# Tuning a minibinder against an SCP2 domain

The starting design is a 73-residue minibinder with three helices and, as modelled, no well-defined seat on its target, an SCP2 sterol-binding domain-containing protein from Actinomycetota.

Target: MPLGEALFQRYVRRSSDRRLERTAGSPRGLRFVFAQMARAYRPERADGWTGDIRYELTRSDGTTHTWTVTCEPSAAHARDSAAPQPDLTIKLSVADFLRVAAGDLDPAKALLSGRLDLEGDFTVAMRLAAMFGQPSPL

Starting binder: MKEKNELVYEAAKESFPENADEFLEKFEERMLKVFEKYGAGNLSDDEIEDAFLDIVLPLMIEFSERKEREKRQ

Folding the sequences together gives this model.
Amino acid sequence: MPLGEALFQRYVRRSSDRRLERTAGSPRGLRFVFAQMARAYRPERADGWTGDIRYELTRSDGTTHTWTVTCEPSAAHARDSAAPQPDLTIKLSVADFLRVAAGDLDPAKALLSGRLDLEGDFTVAMRLAAMFGQPSPL
Amino acid sequence: MKEKNELVYEAAKESFPENADEFLEKFEERMLKVFEKYGAGNLSDDEIEDAFLDIVLPLMIEFSERKEREKRQ
């Protein structure tokens, strides 16, 4: 694990939901995290798939931030807007998204416990770890 | 604090190799302000760890944004 990712994991492990929401879960923080996720994209692991993954991230006050990761044949990019017809929609709290991104929360366990919800193409969901490296779904 | 400075520099070299020295300098400057504000002997180890992480994460965001702007030139 690169040292910068290890420091992010330490931070996430020590942080409450509210602290995460104010810092790494702020608009600037989420832009940073999604930019890193897009840069990590491995298109050779997409099995020819291209499309949009929409993230719906909720804050403790009930508001939602929507991000889209667009996966193209050679690269991915992220934007802070909603794709109108995503192949997959992933729903979880801002804090849990950061915990998954940091490798602190297993996305499969989050799904089974109801902390993460999926709508759409589950074959895309099954490939997220391979496409974005580890930890999944980043 | 010496150990934390080493971690910061190593992380900065991994992510921002051309700017790692500046990253460390800014980290040290901001940590010094924390110690000046509260007094170094008045902070517990946990408070020092929290301050360390509260400084490092925003710096990573700041330098990432700068790197992205430089790529668009």

Every structure and outcome here is computed, and none is measured. Each step mutates the template, the best design so far, and is compared with it.

## Step 1: E14M+E49W+E68L

Binder E14 lies in helix 1, E49 and E68 in helix 3, all without reliable contacts. How would affinity compare if all three became hydrophobic?

Prediction: lower than the template's. The binder still finds no clear position, so contacts cannot explain the drop.

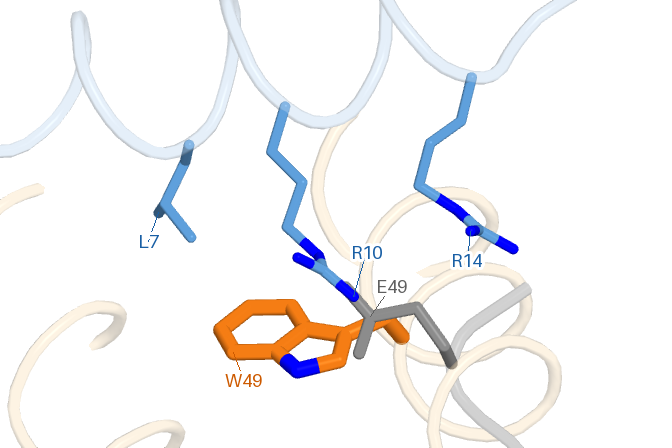
E49W near target L7, R10 and R14, with the old side chain gray, the new one orange and target residues blue. These views use one predicted model apiece and draw its polar contacts as dashes; some don't hold up in repeat predictions, and the text doesn't count them.

## Step 2: A11P

Binder A11, in helix 1, has no known partner. Is binding impaired by proline here?

Prediction: yes, impaired. Placement stays uncertain. Proline lacks a backbone amide hydrogen and may disrupt the helix.

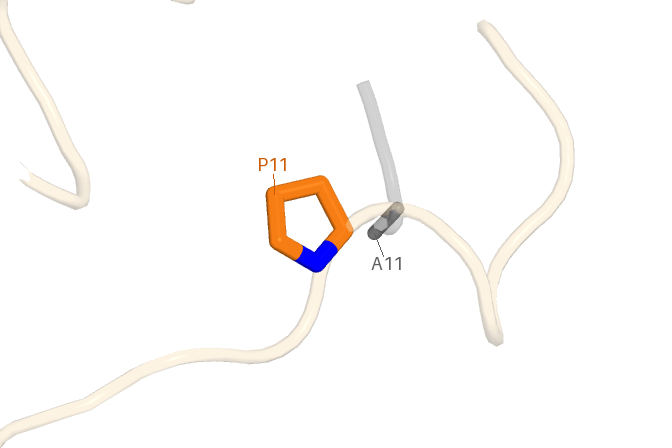
A11P, with the old binder laid onto the new pose and no target residue close enough to draw.

## Step 3: D54L+E68Q+K71R

These binder residues lie along helix 3, with no contacts established. How does replacing them alter recognition?

Prediction: recognition worsens. Two negative charges go, but without a trustworthy pose no single mutation can be blamed.

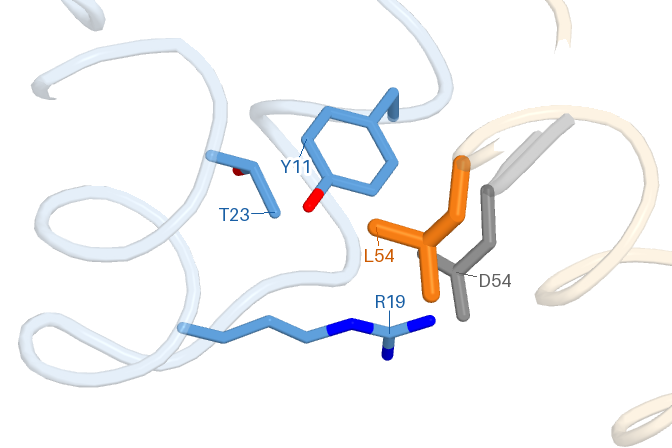
D54L near target Y11, R19 and T23.

## Step 4: V8A

Binder V8, in helix 1, also lacks a defined partner. Should the smaller alanine go into affinity maturation?

Prediction: yes, it seems to boost binding. The binder now has a defined pose, although A8 makes no lasting target contact. Alanine favors helices more than valine does, so the benefit may come through the fold. V8A enters the template.

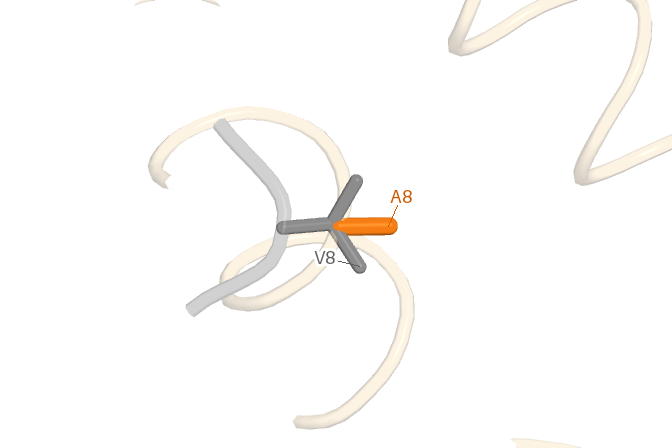
V8A, with no target residue close enough to draw.

## Step 5: L57F

Binder L57, in helix 3, rests against target L7, F8 and Y11. Is phenylalanine better, worse or the same?

Prediction: worse. F57 touches the same three residues, so the contacts leave the loss unexplained. A rigid ring may fit this hydrophobic patch less comfortably.

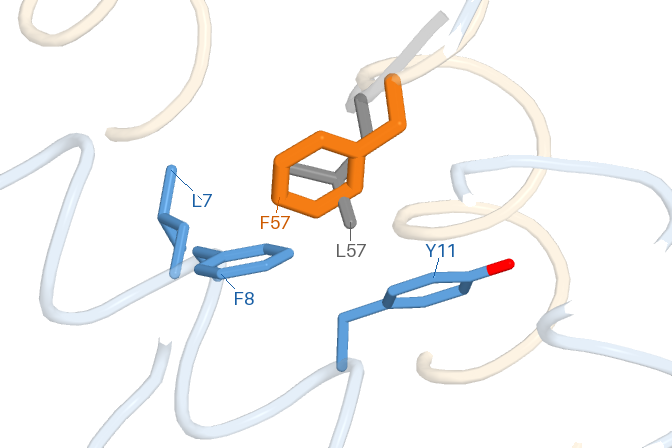
L57F beside target L7, F8 and Y11.

## Step 6: E10M

Binder E10, in helix 1, only grazes target L3. Imagine methionine there: how would affinity compare?

Prediction: roughly unchanged. M10 also just brushes L3, probably too lightly for its hydrophobicity to matter. The template keeps E10.

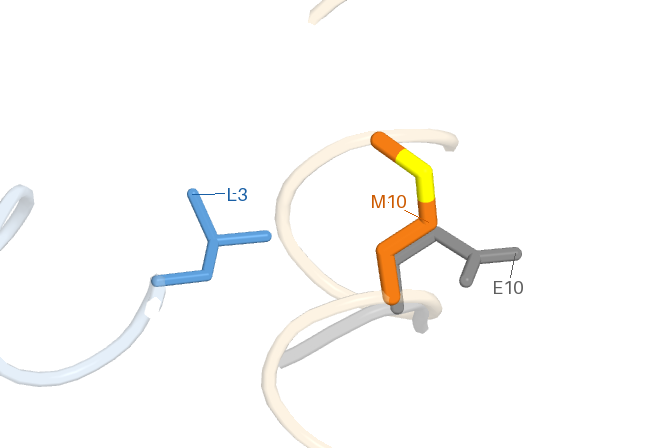
E10M near target L3.

## Step 7: F52Y

Binder F52, in helix 3, leans on target L7. Does tyrosine impair binding?

Prediction: yes, severely. The binder loses its defined pose. The added hydroxyl may land in nonpolar surroundings with no hydrogen-bond partner.

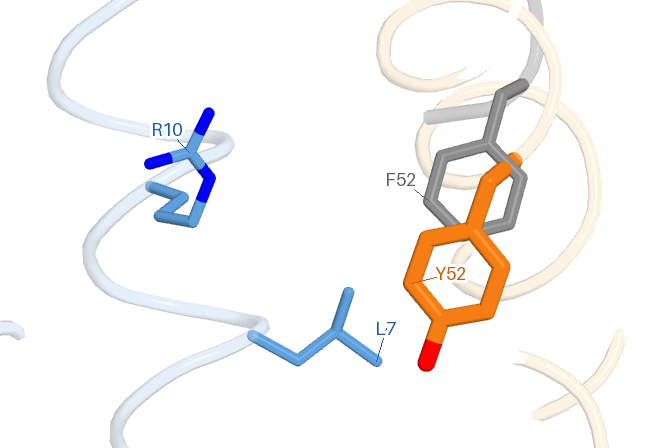
F52Y near target L7 and R10.

## Step 8: E65R

Binder E65, in helix 3, lies against target R28 and forms a salt bridge with it. How does arginine alter recognition?

Prediction: recognition worsens sharply. The variant cannot be placed reliably, most likely because attraction to R28 becomes repulsion.

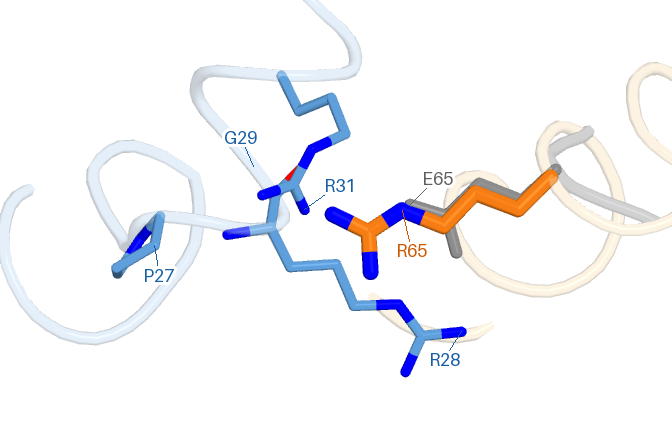
E65R, with the variant laid onto the earlier design's pose, near target P27, R28, G29 and R31.

## Step 9: A11S

In the template, binder A11 nestles against target L3. Should serine go into affinity maturation?

Prediction: no, it seems to undermine binding. The pose becomes uncertain. Serine is more polar and, like proline, less suited to a helix than alanine, which may explain why both fall short.

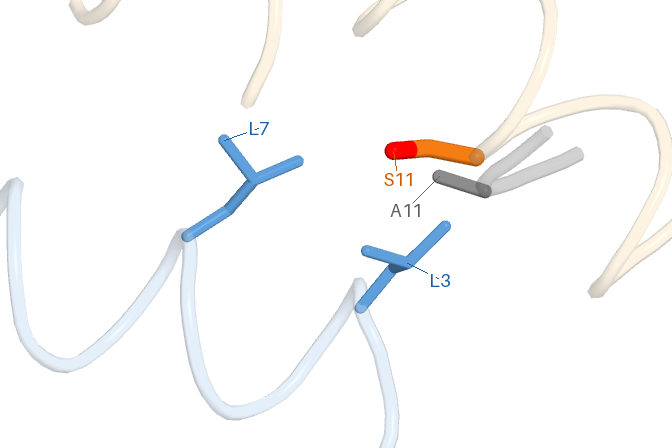
A11S near target L3 and L7.

## Step 10: L53Y

Binder L53, in helix 3, touches target R10 and Y11. Is tyrosine better, worse or the same?

Prediction: worse. Y53 meets target L7, Y11 and R14, and binder E65 gains a salt bridge to target R31. However, binder L7 leaves target L3, and binder L57 leaves target L7. The larger ring seems to unsettle neighboring hydrophobic packing.

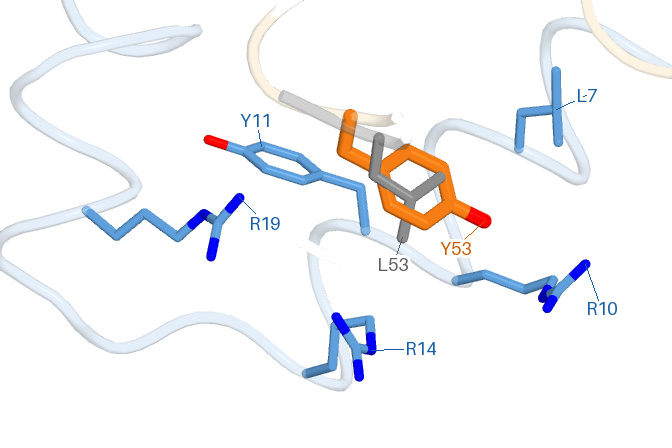
L53Y among target L7, R10, Y11, R14 and R19.

## Step 11: L57A

Binder L57 spans target L7, F8 and Y11. How would affinity compare with alanine in its place?

Prediction: lower. A57 reaches only Y11. Despite some new packing elsewhere, binder D50 loses its bonds to target R19, and binder I61 slips off target F32. With phenylalanine also worse, leucine's size and shape appear to suit this patch.

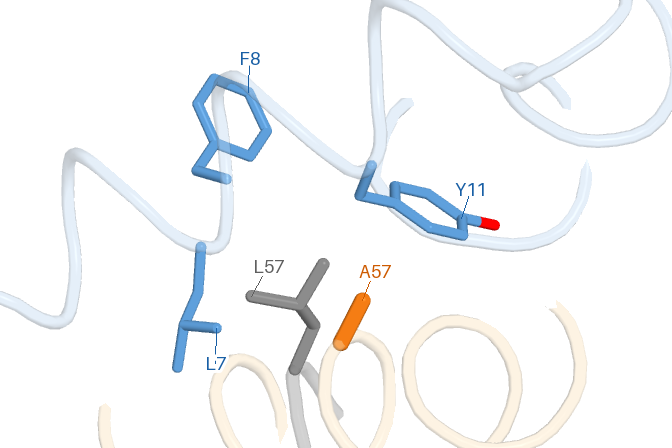
L57A beside target L7, F8 and Y11.

## Step 12: D54Y

Binder D54 forms a salt bridge with target R19. Is binding impaired by tyrosine?

Prediction: yes, impaired. No dependable pose remains. A bulky, neutral ring probably cannot make up for the lost charge pair.

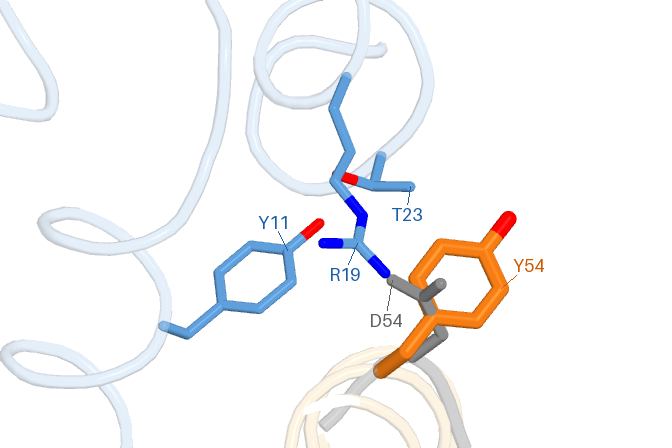
D54Y near target Y11, R19 and T23.

## Step 13: D54E

Binder D54 still pairs with target R19. How does glutamate, one carbon longer, alter recognition?

Prediction: recognition improves. E54 keeps the salt bridge and also presses against target Y11 and R19, while binder L53 gains target L7. Binder E14 and D50 each lose a hydrogen bond, but extra reach with the same charge seems to outweigh that. D54E joins the template.

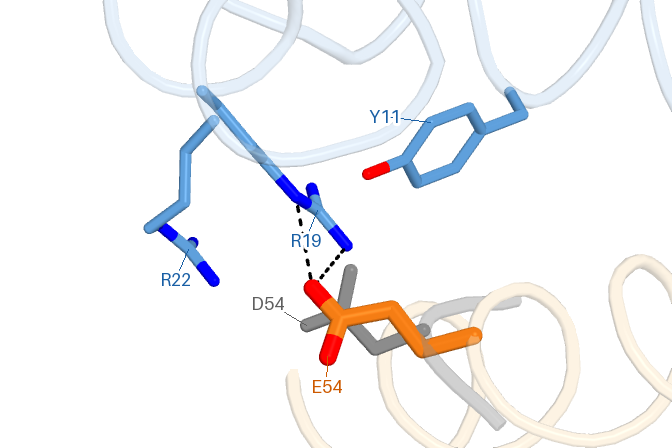
D54E beside target Y11, R19 and R22.

## Step 14: E28K+K33R+P58Q

Binder E28 and K33 lie in helix 2 and P58 in helix 3, none in stable contact with the target. Should this trio go into affinity maturation?

Prediction: yes, it seems to boost binding greatly. The new residues make no stable target contacts either. Binder E14 and D50 regain hydrogen bonds to target G4 and R19, binder E54 reaches target T23, and binder K4 no longer sits near the like-charged target R10, though some packing is lost. Removing proline may regularize helix 3, but the mutations are not tested separately. All three enter the template.

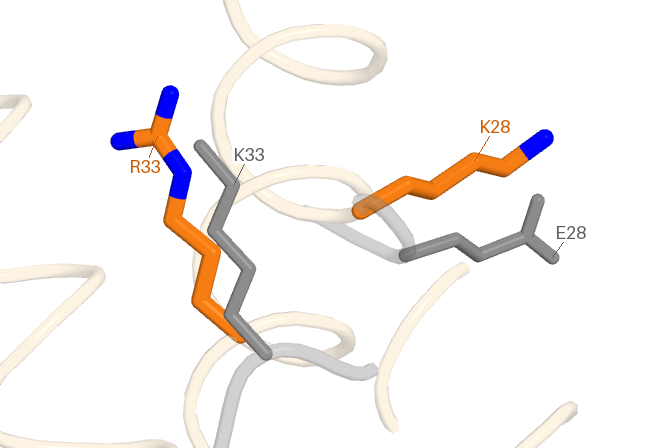
E28K and K33R, with no target residue close enough to draw.

## Step 15: V56F+S64W+E68D

Along binder helix 3, V56 skims target L7, S64 touches target F32, and E68 forms a salt bridge with target R39. Is this variant better, worse or the same?

Prediction: about the same. F56 meets target G4 and L7, and W64 covers target R31, F32 and A35. The shorter D68 loses R39, while binder L57 and I61 lose target F8 and G29, respectively. Gains and losses may cancel, and the template stays.

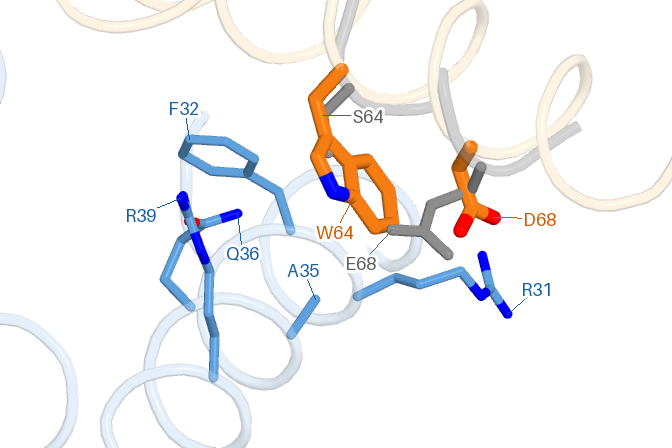
S64W and E68D near target R31, F32, A35, Q36 and R39.

## Step 16: I61D

Binder I61, in helix 3, sits against target R28, G29 and F32. Imagine aspartate there: how would affinity compare?

Prediction: far lower. The binder no longer settles in place. Even with R28 nearby, burying a charge against G29 and F32 is probably costly.

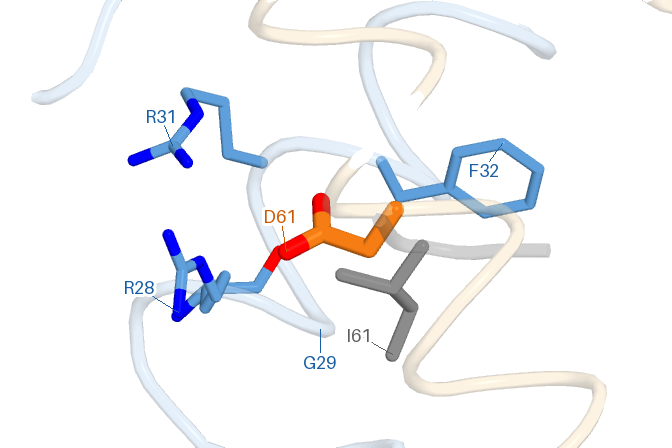
I61D near target R28, G29, R31 and F32.

## Step 17: E49M

Binder E49 forms a salt bridge with target R10 and rests on target R14. Is binding impaired by methionine?

Prediction: no, it is preserved. M49 gives up the bridge but still touches R14, suggesting that this charge pair is dispensable. The template keeps E49.

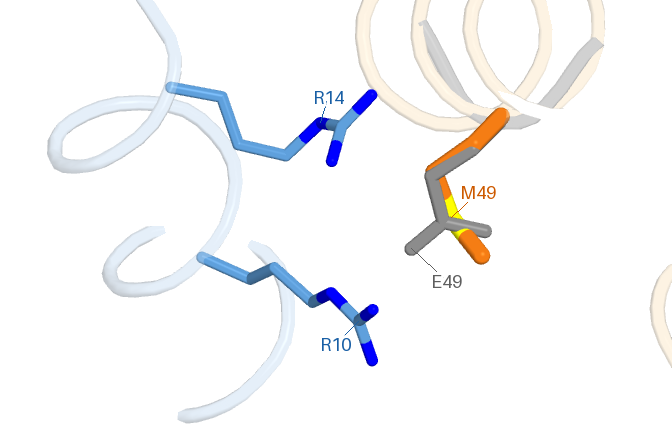
E49M beside target R10 and R14.

## What this target wants

The best design carries V8A+E28K+K33R+D54E+P58Q. It has a well-defined modelled interface and is predicted to bind far better than the start.

Final binder: MKEKNELAYEAAKESFPENADEFLEKFKERMLRVFEKYGAGNLSDDEIEDAFLEIVLQLMIEFSERKEREKRQ

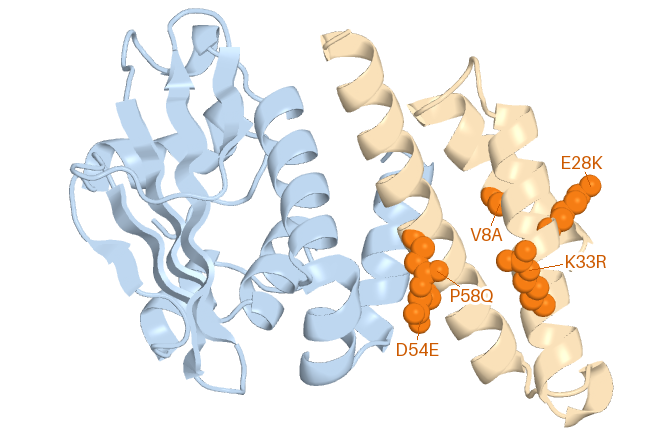
The final complex, with the target pale blue, the binder pale orange and side chains that differ from the start as orange spheres.

Binder helix 3 carries most of the interface, and the predictions favor a hydrophobic center there. That means phenylalanine at 52 against target L7, leucines at 53 and 57 around target Y11, and isoleucine at 61 against target G29 and F32. In binder helix 1, L7, A11 and E14 gather around target L3, with alanine preferred at 11.

Around this center, the predictions favor acids facing the target's arginines, especially glutamate at binder 54 for R19 and at 65 for R28. Binder D46, D50 and E68 add salt bridges whose individual worth is untested, while positions 10 and 49 tolerate methionine. Away from the contacts, alanine at binder 8 and the K28, R33 and Q58 combination are favored, perhaps because they support the fold.

The changes to avoid in the binder, by these predictions, are proline or serine at 11, tyrosine at 52, 53 or 54, a ring or a much smaller side chain at 57, aspartate at 61, and a positive charge at 65.